# Side-chain edits to a minibinder against an actinomycete SH3 domain-containing protein

## The starting design

The starting design is an 80-residue helical minibinder, modelled against an SH3 domain-containing protein from Actinomycetes. The target sequence may cover only one domain. All structures and binding outcomes here are computed predictions, and none comes from an experiment.

Target: MTVTTAAAHAPCSSSAPADRDSTGWNATGDNSRMRTGSSTTCTAVSSARPGDHLDYHCYTFGNDGYTWTYLRNDTRSPDTYGWVRDDVLSDGGSGVLCPEYD

Starting binder: LKFSSREEALEFFKKVAKRVVELMKKGKNKTEKKFNGLLEDARNIGPESGIEIFEEIARNFPELADLAYKNIRELRKDLQ

Structure prediction before any mutation:
């Protein structure tokens, strides 16, 4: 395990992190893009719409000065997965750090 | 999350604390939630060690001292 100061981020299309957070949130207010990694440069593959139920997995620090949460959107059929920037989640996203990237 | 030593755990808590302080300085919302997520990690280490680690965090990161002591209070309940 590296202990270096390398910036934490989830690369686009990287493997999903473990589901360490048993909490969820109902998306409110805004459509939010669900992306393949923790950056606005990563492709959006789904969205979190107002009222969607989101199952949080964990969060990480992005290279962009934001934190990002990996989540499953349970309202979509089939379920969709992706990274959402925490500032668009009214509860601030997950409080559980994804150890895979830090 | 498992740690192989107390020093490894302390360095992890310091890394998170440092990054939370950076977020607070940028005016980001809900940053306290990211710090408070460390409480469960402290519980898994053990309440006495978790208290000592949060005390070290409070000394090294004055901006987080109030939050660290809130988490210390929670850990003290686990000792009862």
């Amino acid at each position: 395990m590296t202990v270096t100061t390398a910036a934490a981020h989830a690369p686009c299309s990287s493997s999903a992190p473990a589901d360490r957070d048993s909490t969820g949130w109902n998306a409110t207010g805004d459509n939010s893009r669900m992306r393949t990694g923790s950056s606005t440069t990563c492709t959006a593959v789904s969205s979190a719409r107002p009222g969607d139920h989101l199952d949080y997995h964990c969060y990480t620090f992005g290279n962009d000065g934001y934190t990002w949460t990996y989540l499953r959107n349970d309202t979509r059929s089939p379920d969709t997965y992706g990274w959402v920037r925490d500032d668009v989640l009214s509860d601030g996203g997950s409080g559980v750090l994804c150890p895979e990237y830090d | 999350l498992k740690f192989s030593s107390r020093e490894e755990a302390l360095e992890f808590f310091k890394k998170v604390a440092k990054r939370v302080v950076e977020l607070m300085k940028k005016g980001k919302n809900k940053t306290e939630k990211k710090f408070n997520g460390l409480l469960e990690d402290a519980r898994n280490i053990g309440p006495e060690s978790g208290i000592e680690i949060f005390e070290e965090i409070a000394r090294n990161f004055p901006e987080l001292a109030d939050l660290a002591y809130k988490n210390i209070r929670e850990l003290r309940k686990d000792l009862q």

The binder meets the target mainly through helix 1, helix 2 and the loop between them. From helix 1, Arg19 and Leu23 lie against target Phe61, on a strand. Binder Arg19 also forms a salt bridge with target Asp102, whose backbone hydrogen-bonds to binder Lys15. Binder Leu1 and Phe12 rest on target Pro99 and Leu97, respectively.

In the binder's loop, Lys28 touches target Tyr66, and Lys30 touches target Asp91 and Gly92. From helix 2, Lys33 pairs with target Asp91 and hydrogen-bonds to the target backbone there and at Gly93. Binder Lys34 lies across target Tyr59 and Thr67, forms a salt bridge with target Asp86, and hydrogen-bonds to the target backbone at Gly92 and Ser94.

## Round 1: Lys15→Asn and Arg19→Gly

Lys15→Asn with Arg19→Gly is predicted to be tolerated, ranking about level with the start, which remains the current lead. The bonds to target Asp102 and the arginine's packing on target Phe61 disappear, and both new residues only graze target Gly65. The binder adopts a different pose, which may offset those losses.

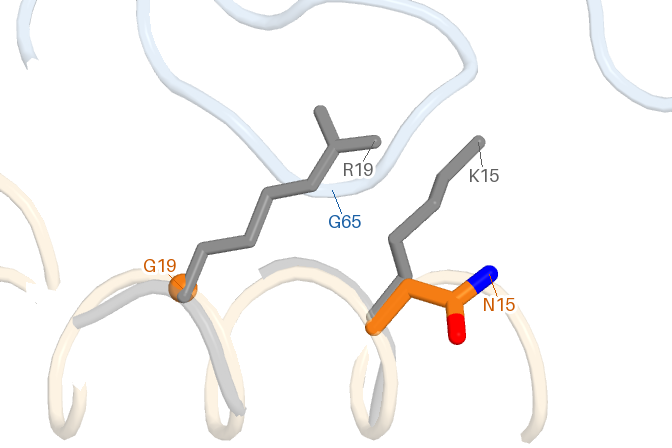
Lys15→Asn and Arg19→Gly near target Gly65, with the old binder overlaid on the new pose, old side chains gray, new ones orange and the target blue. In every panel, a dashed line is a polar contact in that particular model; the text counts only contacts that most of the models share.

## Round 2: Lys30→Ala and Lys34→Leu

Computed binding goes down sharply with Lys30→Ala and Lys34→Leu. The variant cannot be placed reliably, so any explanation rests on the old contacts. Alanine offers less surface to target Asp91 and Gly92, while leucine cannot reproduce the salt bridge to target Asp86 or the lysine's hydrogen bonds.

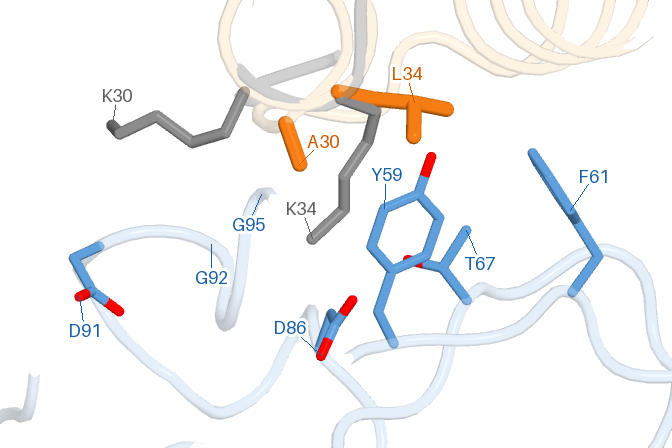
Lys30→Ala and Lys34→Leu overlaid on the earlier pose, near target Tyr59, Asp86, Asp91 and Gly92.

## Round 3: Lys34→Leu and Gly50→Ser

Pairing Lys34→Leu with Gly50→Ser makes the design far less likely to bind, by the model. No dependable pose emerges. Binder Gly50, in helix 3, has no lasting target contact in the current lead, so the missing lysine is the likelier cause.

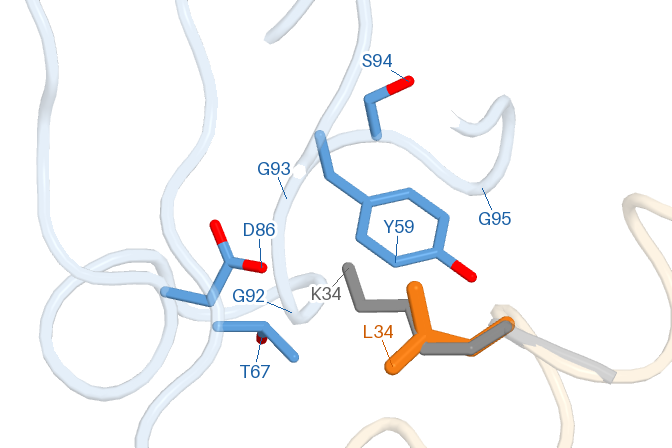
Lys34→Leu overlaid on the earlier pose, among target Tyr59, Thr67, Asp86 and Ser94.

## Round 4: Lys33→Gln and Gly37→Leu

Predicted affinity is lower with Lys33→Gln and Gly37→Leu, both in helix 2, and the binder's placement becomes uncertain. Glutamine lacks the charge that pairs with target Asp91. Binder Gly37 just brushes target Gly95, so a leucine there might crowd the target loop.

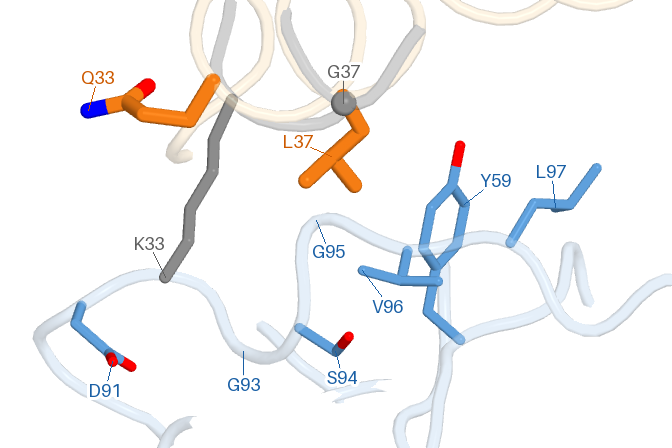
Lys33→Gln and Gly37→Leu overlaid on the earlier pose, beside target Asp91, Gly93 and Gly95.

## Round 5: Val20→Ile and Lys26→Glu

With Val20→Ile and Lys26→Glu, predicted affinity is much higher, and both helix 1 edits carry forward into the current lead. Binder Val20 has no steady partner, whereas the longer isoleucine reaches target Phe61. The pose shifts, bringing binder Val16 onto the same residue, though binder Lys33 loses its hydrogen bond to the backbone of target Asp91.

Binder position 26 only skims target Gly65 before and after. Better hydrophobic cover of the aromatic ring is therefore a plausible explanation, but neither edit is tested alone.

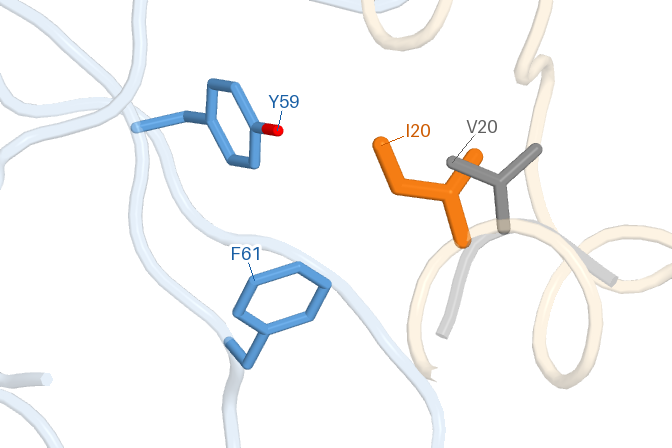
Val20→Ile beside target Tyr59 and Phe61.

## Round 6: Lys33→Ser and Lys34→Asn

Lys33→Ser with Lys34→Asn is predicted to be severely damaging. The model finds no convincing arrangement for the complex. Both replacements can hydrogen-bond, but they are short and neutral, suggesting that polarity alone cannot replace the lysines' salt bridges to target Asp91 and Asp86.

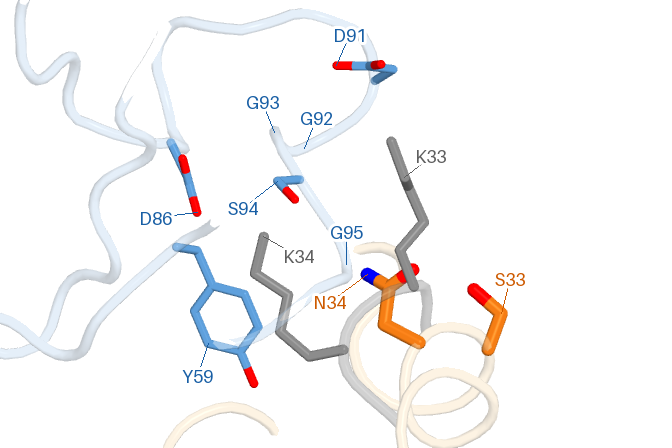
Lys33→Ser and Lys34→Asn overlaid on the earlier pose, near target Tyr59, Asp86 and Asp91.

## Round 7: Leu1→Met and Lys34→Leu

Combining Leu1→Met and Lys34→Leu sends computed binding steeply down and leaves the pose unresolved. Methionine is a mild substitute for the terminal leucine on target Pro99. Suspicion falls on Lys34→Leu, which has now fared badly alongside three different edits.

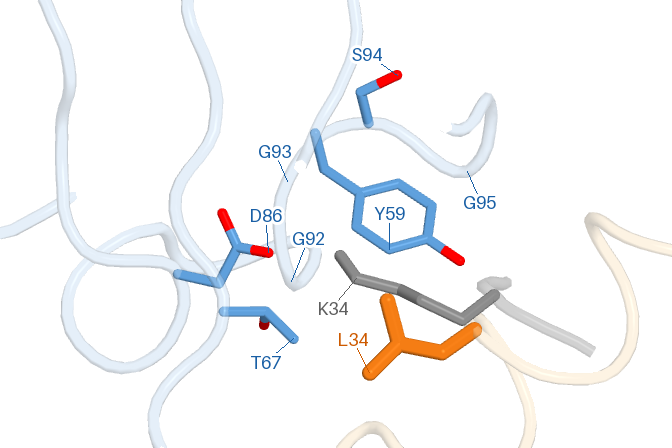
Lys34→Leu with target Tyr59, Thr67, Asp86 and Gly92.

## Round 8: Leu23→Phe and Lys34→Glu

By the model, a design carrying Leu23→Phe and Lys34→Glu is much less likely to bind. Glutamate would put a negative charge near target Asp86, where repulsion is plausible. Without a trustworthy pose, the phenylalanine's effect beside target Phe61 cannot be judged.

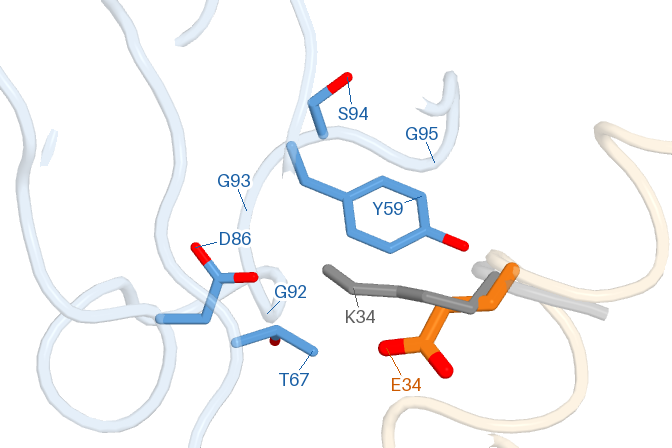
Lys34→Glu overlaid on the earlier pose, near target Tyr59, Thr67 and Asp86.

## Round 9: Arg19→Glu and Lys28→Thr

Predicted affinity is far lower after Arg19→Glu and Lys28→Thr. Glutamate still lies on target Phe61, but loses the salt bridge to target Asp102 and may repel it. Threonine gives up target Tyr66 and scarcely reaches target Gly65. The shifted pose adds contacts elsewhere but takes binder Val16 off target Phe61.

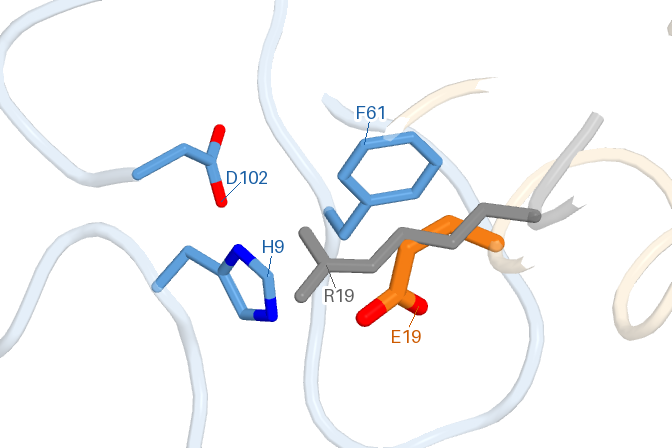
Arg19→Glu with target His9, Phe61 and Asp102.

## Round 10: Arg19→Asp and Asn29→Glu

Arg19→Asp and Asn29→Glu together are predicted to be highly damaging. Again the pose shifts, and an acid at binder position 19 keeps target Phe61 while losing target Asp102. In the current lead, binder Asn29 leans on target Tyr66 and hydrogen-bonds to the target backbone at Gly65 and Thr67. Glutamate in this loop position keeps none of that, so either edit could explain the drop.

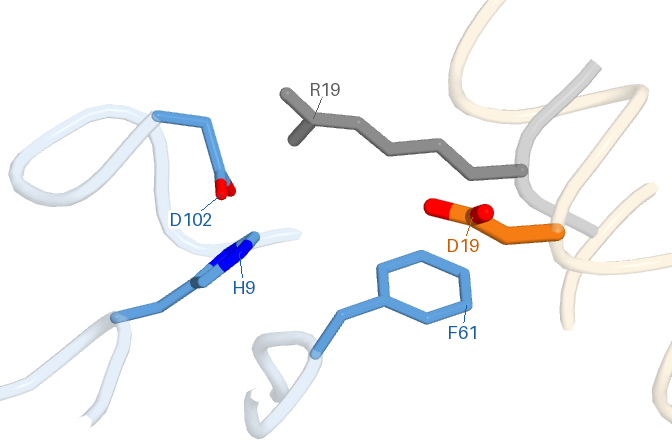
Arg19→Asp with target His9, Phe61 and Asp102.

## Round 11: Phe12→Arg and Lys33→Arg

Computed binding falls a long way with Phe12→Arg and Lys33→Arg. Binder position 12 exchanges faint contact with target Leu97 and Asp102 for a salt bridge to the latter. Binder Arg33 keeps the hydrogen bond to target Gly93 and adds one to target Thr23, but no longer pairs with target Asp91. The pose moves, and binder Val16 leaves target Phe61. The new polar contacts apparently do not make up for the losses.

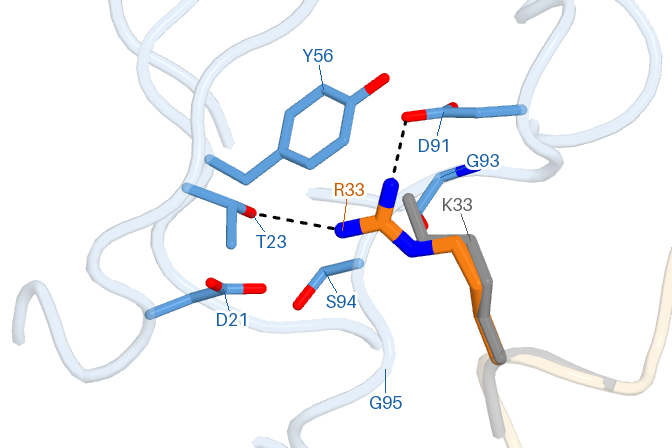
Lys33→Arg among target Thr23, Asp91 and Gly93.

## Round 12: Arg19→Glu and Asp41→Pro

Arg19→Glu with Asp41→Pro lowers predicted affinity. The salt bridge to target Asp102 goes, and binder Val16 slips off target Phe61, although binder Asn29 and Lys33 gain hydrogen bonds in the shifted pose. Binder position 41 has no stable target contact either way, but proline could distort helix 2.

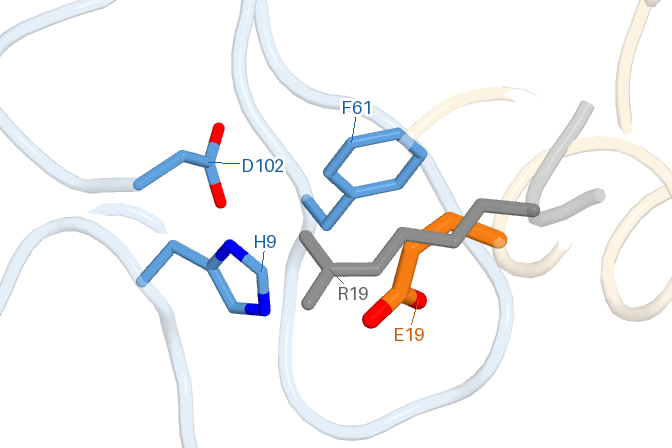
Arg19→Glu beside target His9, Phe61 and Asp102.

## Round 13: Leu23→Phe and Thr31→Val

Leu23→Phe with Thr31→Val is predicted to be advantageous, and this variant becomes the current lead. Where leucine meets only target Phe61, phenylalanine also covers target Gly65, Tyr66 and Thr67. In the binder's loop, position 31 goes from no steady contact to lightly touching target Thr67.

As the pose adjusts, binder Asn29 gains a hydrogen bond to target Thr67 and contact with target Asp87, and binder Lys33 regains the backbone of target Asp91. The broad, flat ring probably fills this patch better, though valine may contribute. The same ring appears in round 8, which points to Lys34→Glu as the problem there.

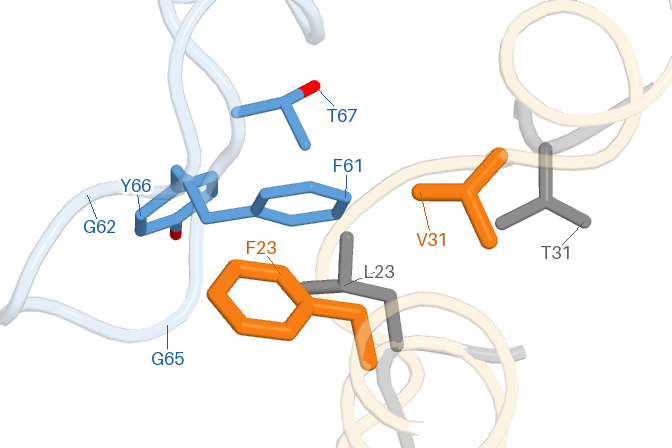
Leu23→Phe and Thr31→Val with target Phe61, Gly65, Tyr66 and Thr67.

## Round 14: Phe23→Leu and Asn29→Ser

The model rates the design with Phe23→Leu and Asn29→Ser far less likely to bind. Leucine retains target Phe61 and Gly65 but not Tyr66 or Thr67. Serine hydrogen-bonds to the backbone of target Gly65, in place of asparagine's links to target Tyr66, Thr67 and Asp87. Binder Val16 also loses target Phe61. The smaller side chains seem to leave this surface underfilled.

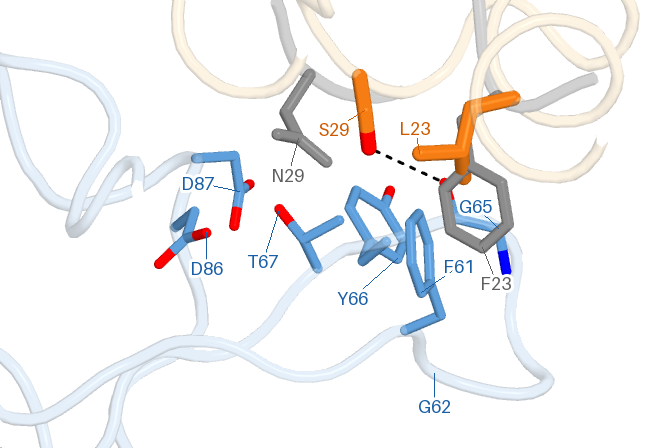
Phe23→Leu and Asn29→Ser with target Phe61, Gly65, Tyr66, Thr67 and Asp87.

## Round 15: Phe23→Trp and Glu26→Leu

Phe23→Trp and Glu26→Leu give much lower predicted affinity. Tryptophan makes only glancing contact with target Tyr59 and Thr67, while leucine settles on target Asp86 and Asp87. The binder shifts, engaging its Glu22 and Lys25 but losing the packing of its Leu1, Phe12 and Val16. The larger ring may not fit where phenylalanine does, or leucine may encourage the displacement.

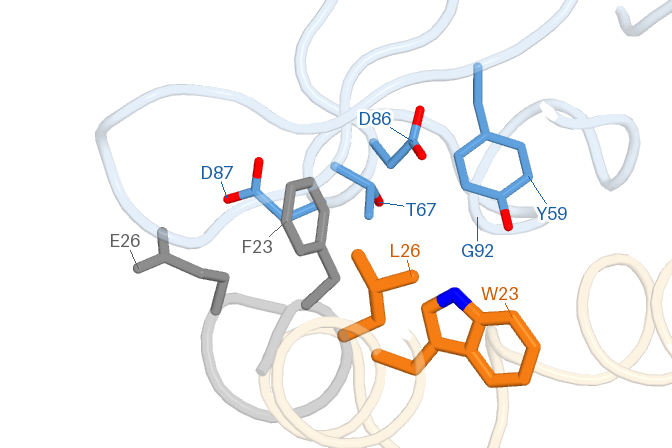
Phe23→Trp and Glu26→Leu near target Tyr59, Thr67, Asp86 and Asp87, with the old binder overlaid on the new pose.

## Round 16: Ile20→Thr and Phe23→Trp

With Ile20→Thr and Phe23→Trp, computed binding drops heavily, and no reliable pose is found. Threonine would offer target Phe61 a smaller, more polar neighbour, and tryptophan may again be too bulky. Their effects cannot be separated.

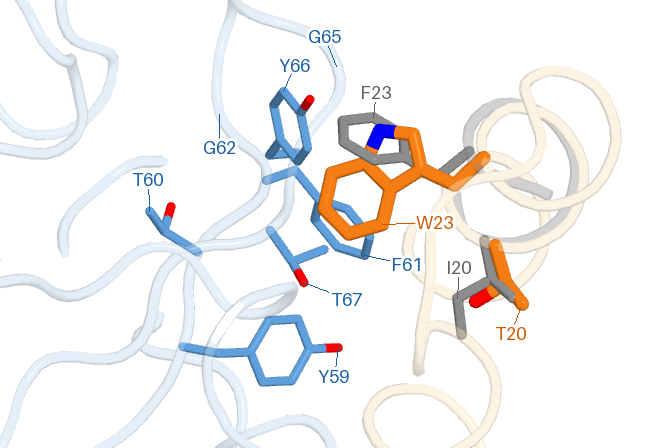
Ile20→Thr and Phe23→Trp overlaid on the earlier pose, near target Tyr59, Phe61, Tyr66 and Thr67.

## The final design

The best design overall comes from round 13 and carries Val20→Ile, Leu23→Phe, Lys26→Glu and Thr31→Val. Its predicted affinity is far higher than the start's, and its interface is modelled with confidence.

Final binder: LKFSSREEALEFFKKVAKRIVEFMKEGKNKVEKKFNGLLEDARNIGPESGIEIFEEIARNFPELADLAYKNIRELRKDLQ

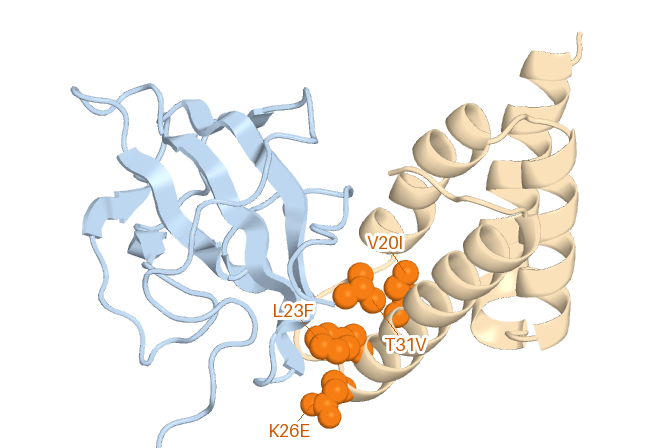
The final complex, with the target pale blue, the binder pale orange and side chains that differ from the start as orange spheres.

## What this target wants from a binder

The predictions favor lysines at binder positions 33 and 34, whose long, positively charged side chains reach target Asp91 and Asp86 and the backbone of the nearby glycine-rich loop. The case is strongest for binder Lys34, since every variant replacing it loses a reliable pose.

They also favor hydrophobic cover for target Phe61, supplied by binder Val16, Ile20 and Phe23, with Arg19 packed alongside. Phenylalanine appears the best-suited size at position 23, spanning across to target Tyr66 and Thr67. In the binder's loop, Asn29 supplies hydrogen bonds to target Thr67, and Lys28 lies along target Tyr66.

The predictions argue against neutral or acidic replacements for binder Lys34, tryptophan at 23, and glutamate or serine at 29, and they give no support to arginine at 33. Acids at binder position 19 also look unfavorable, perhaps through repulsion: the salt bridge to target Asp102 itself seems dispensable, as the glycine variant is tolerated and the final model lacks that bridge. Because every round pairs its edits, these preferences are inferences, firmest where they recur with different partners.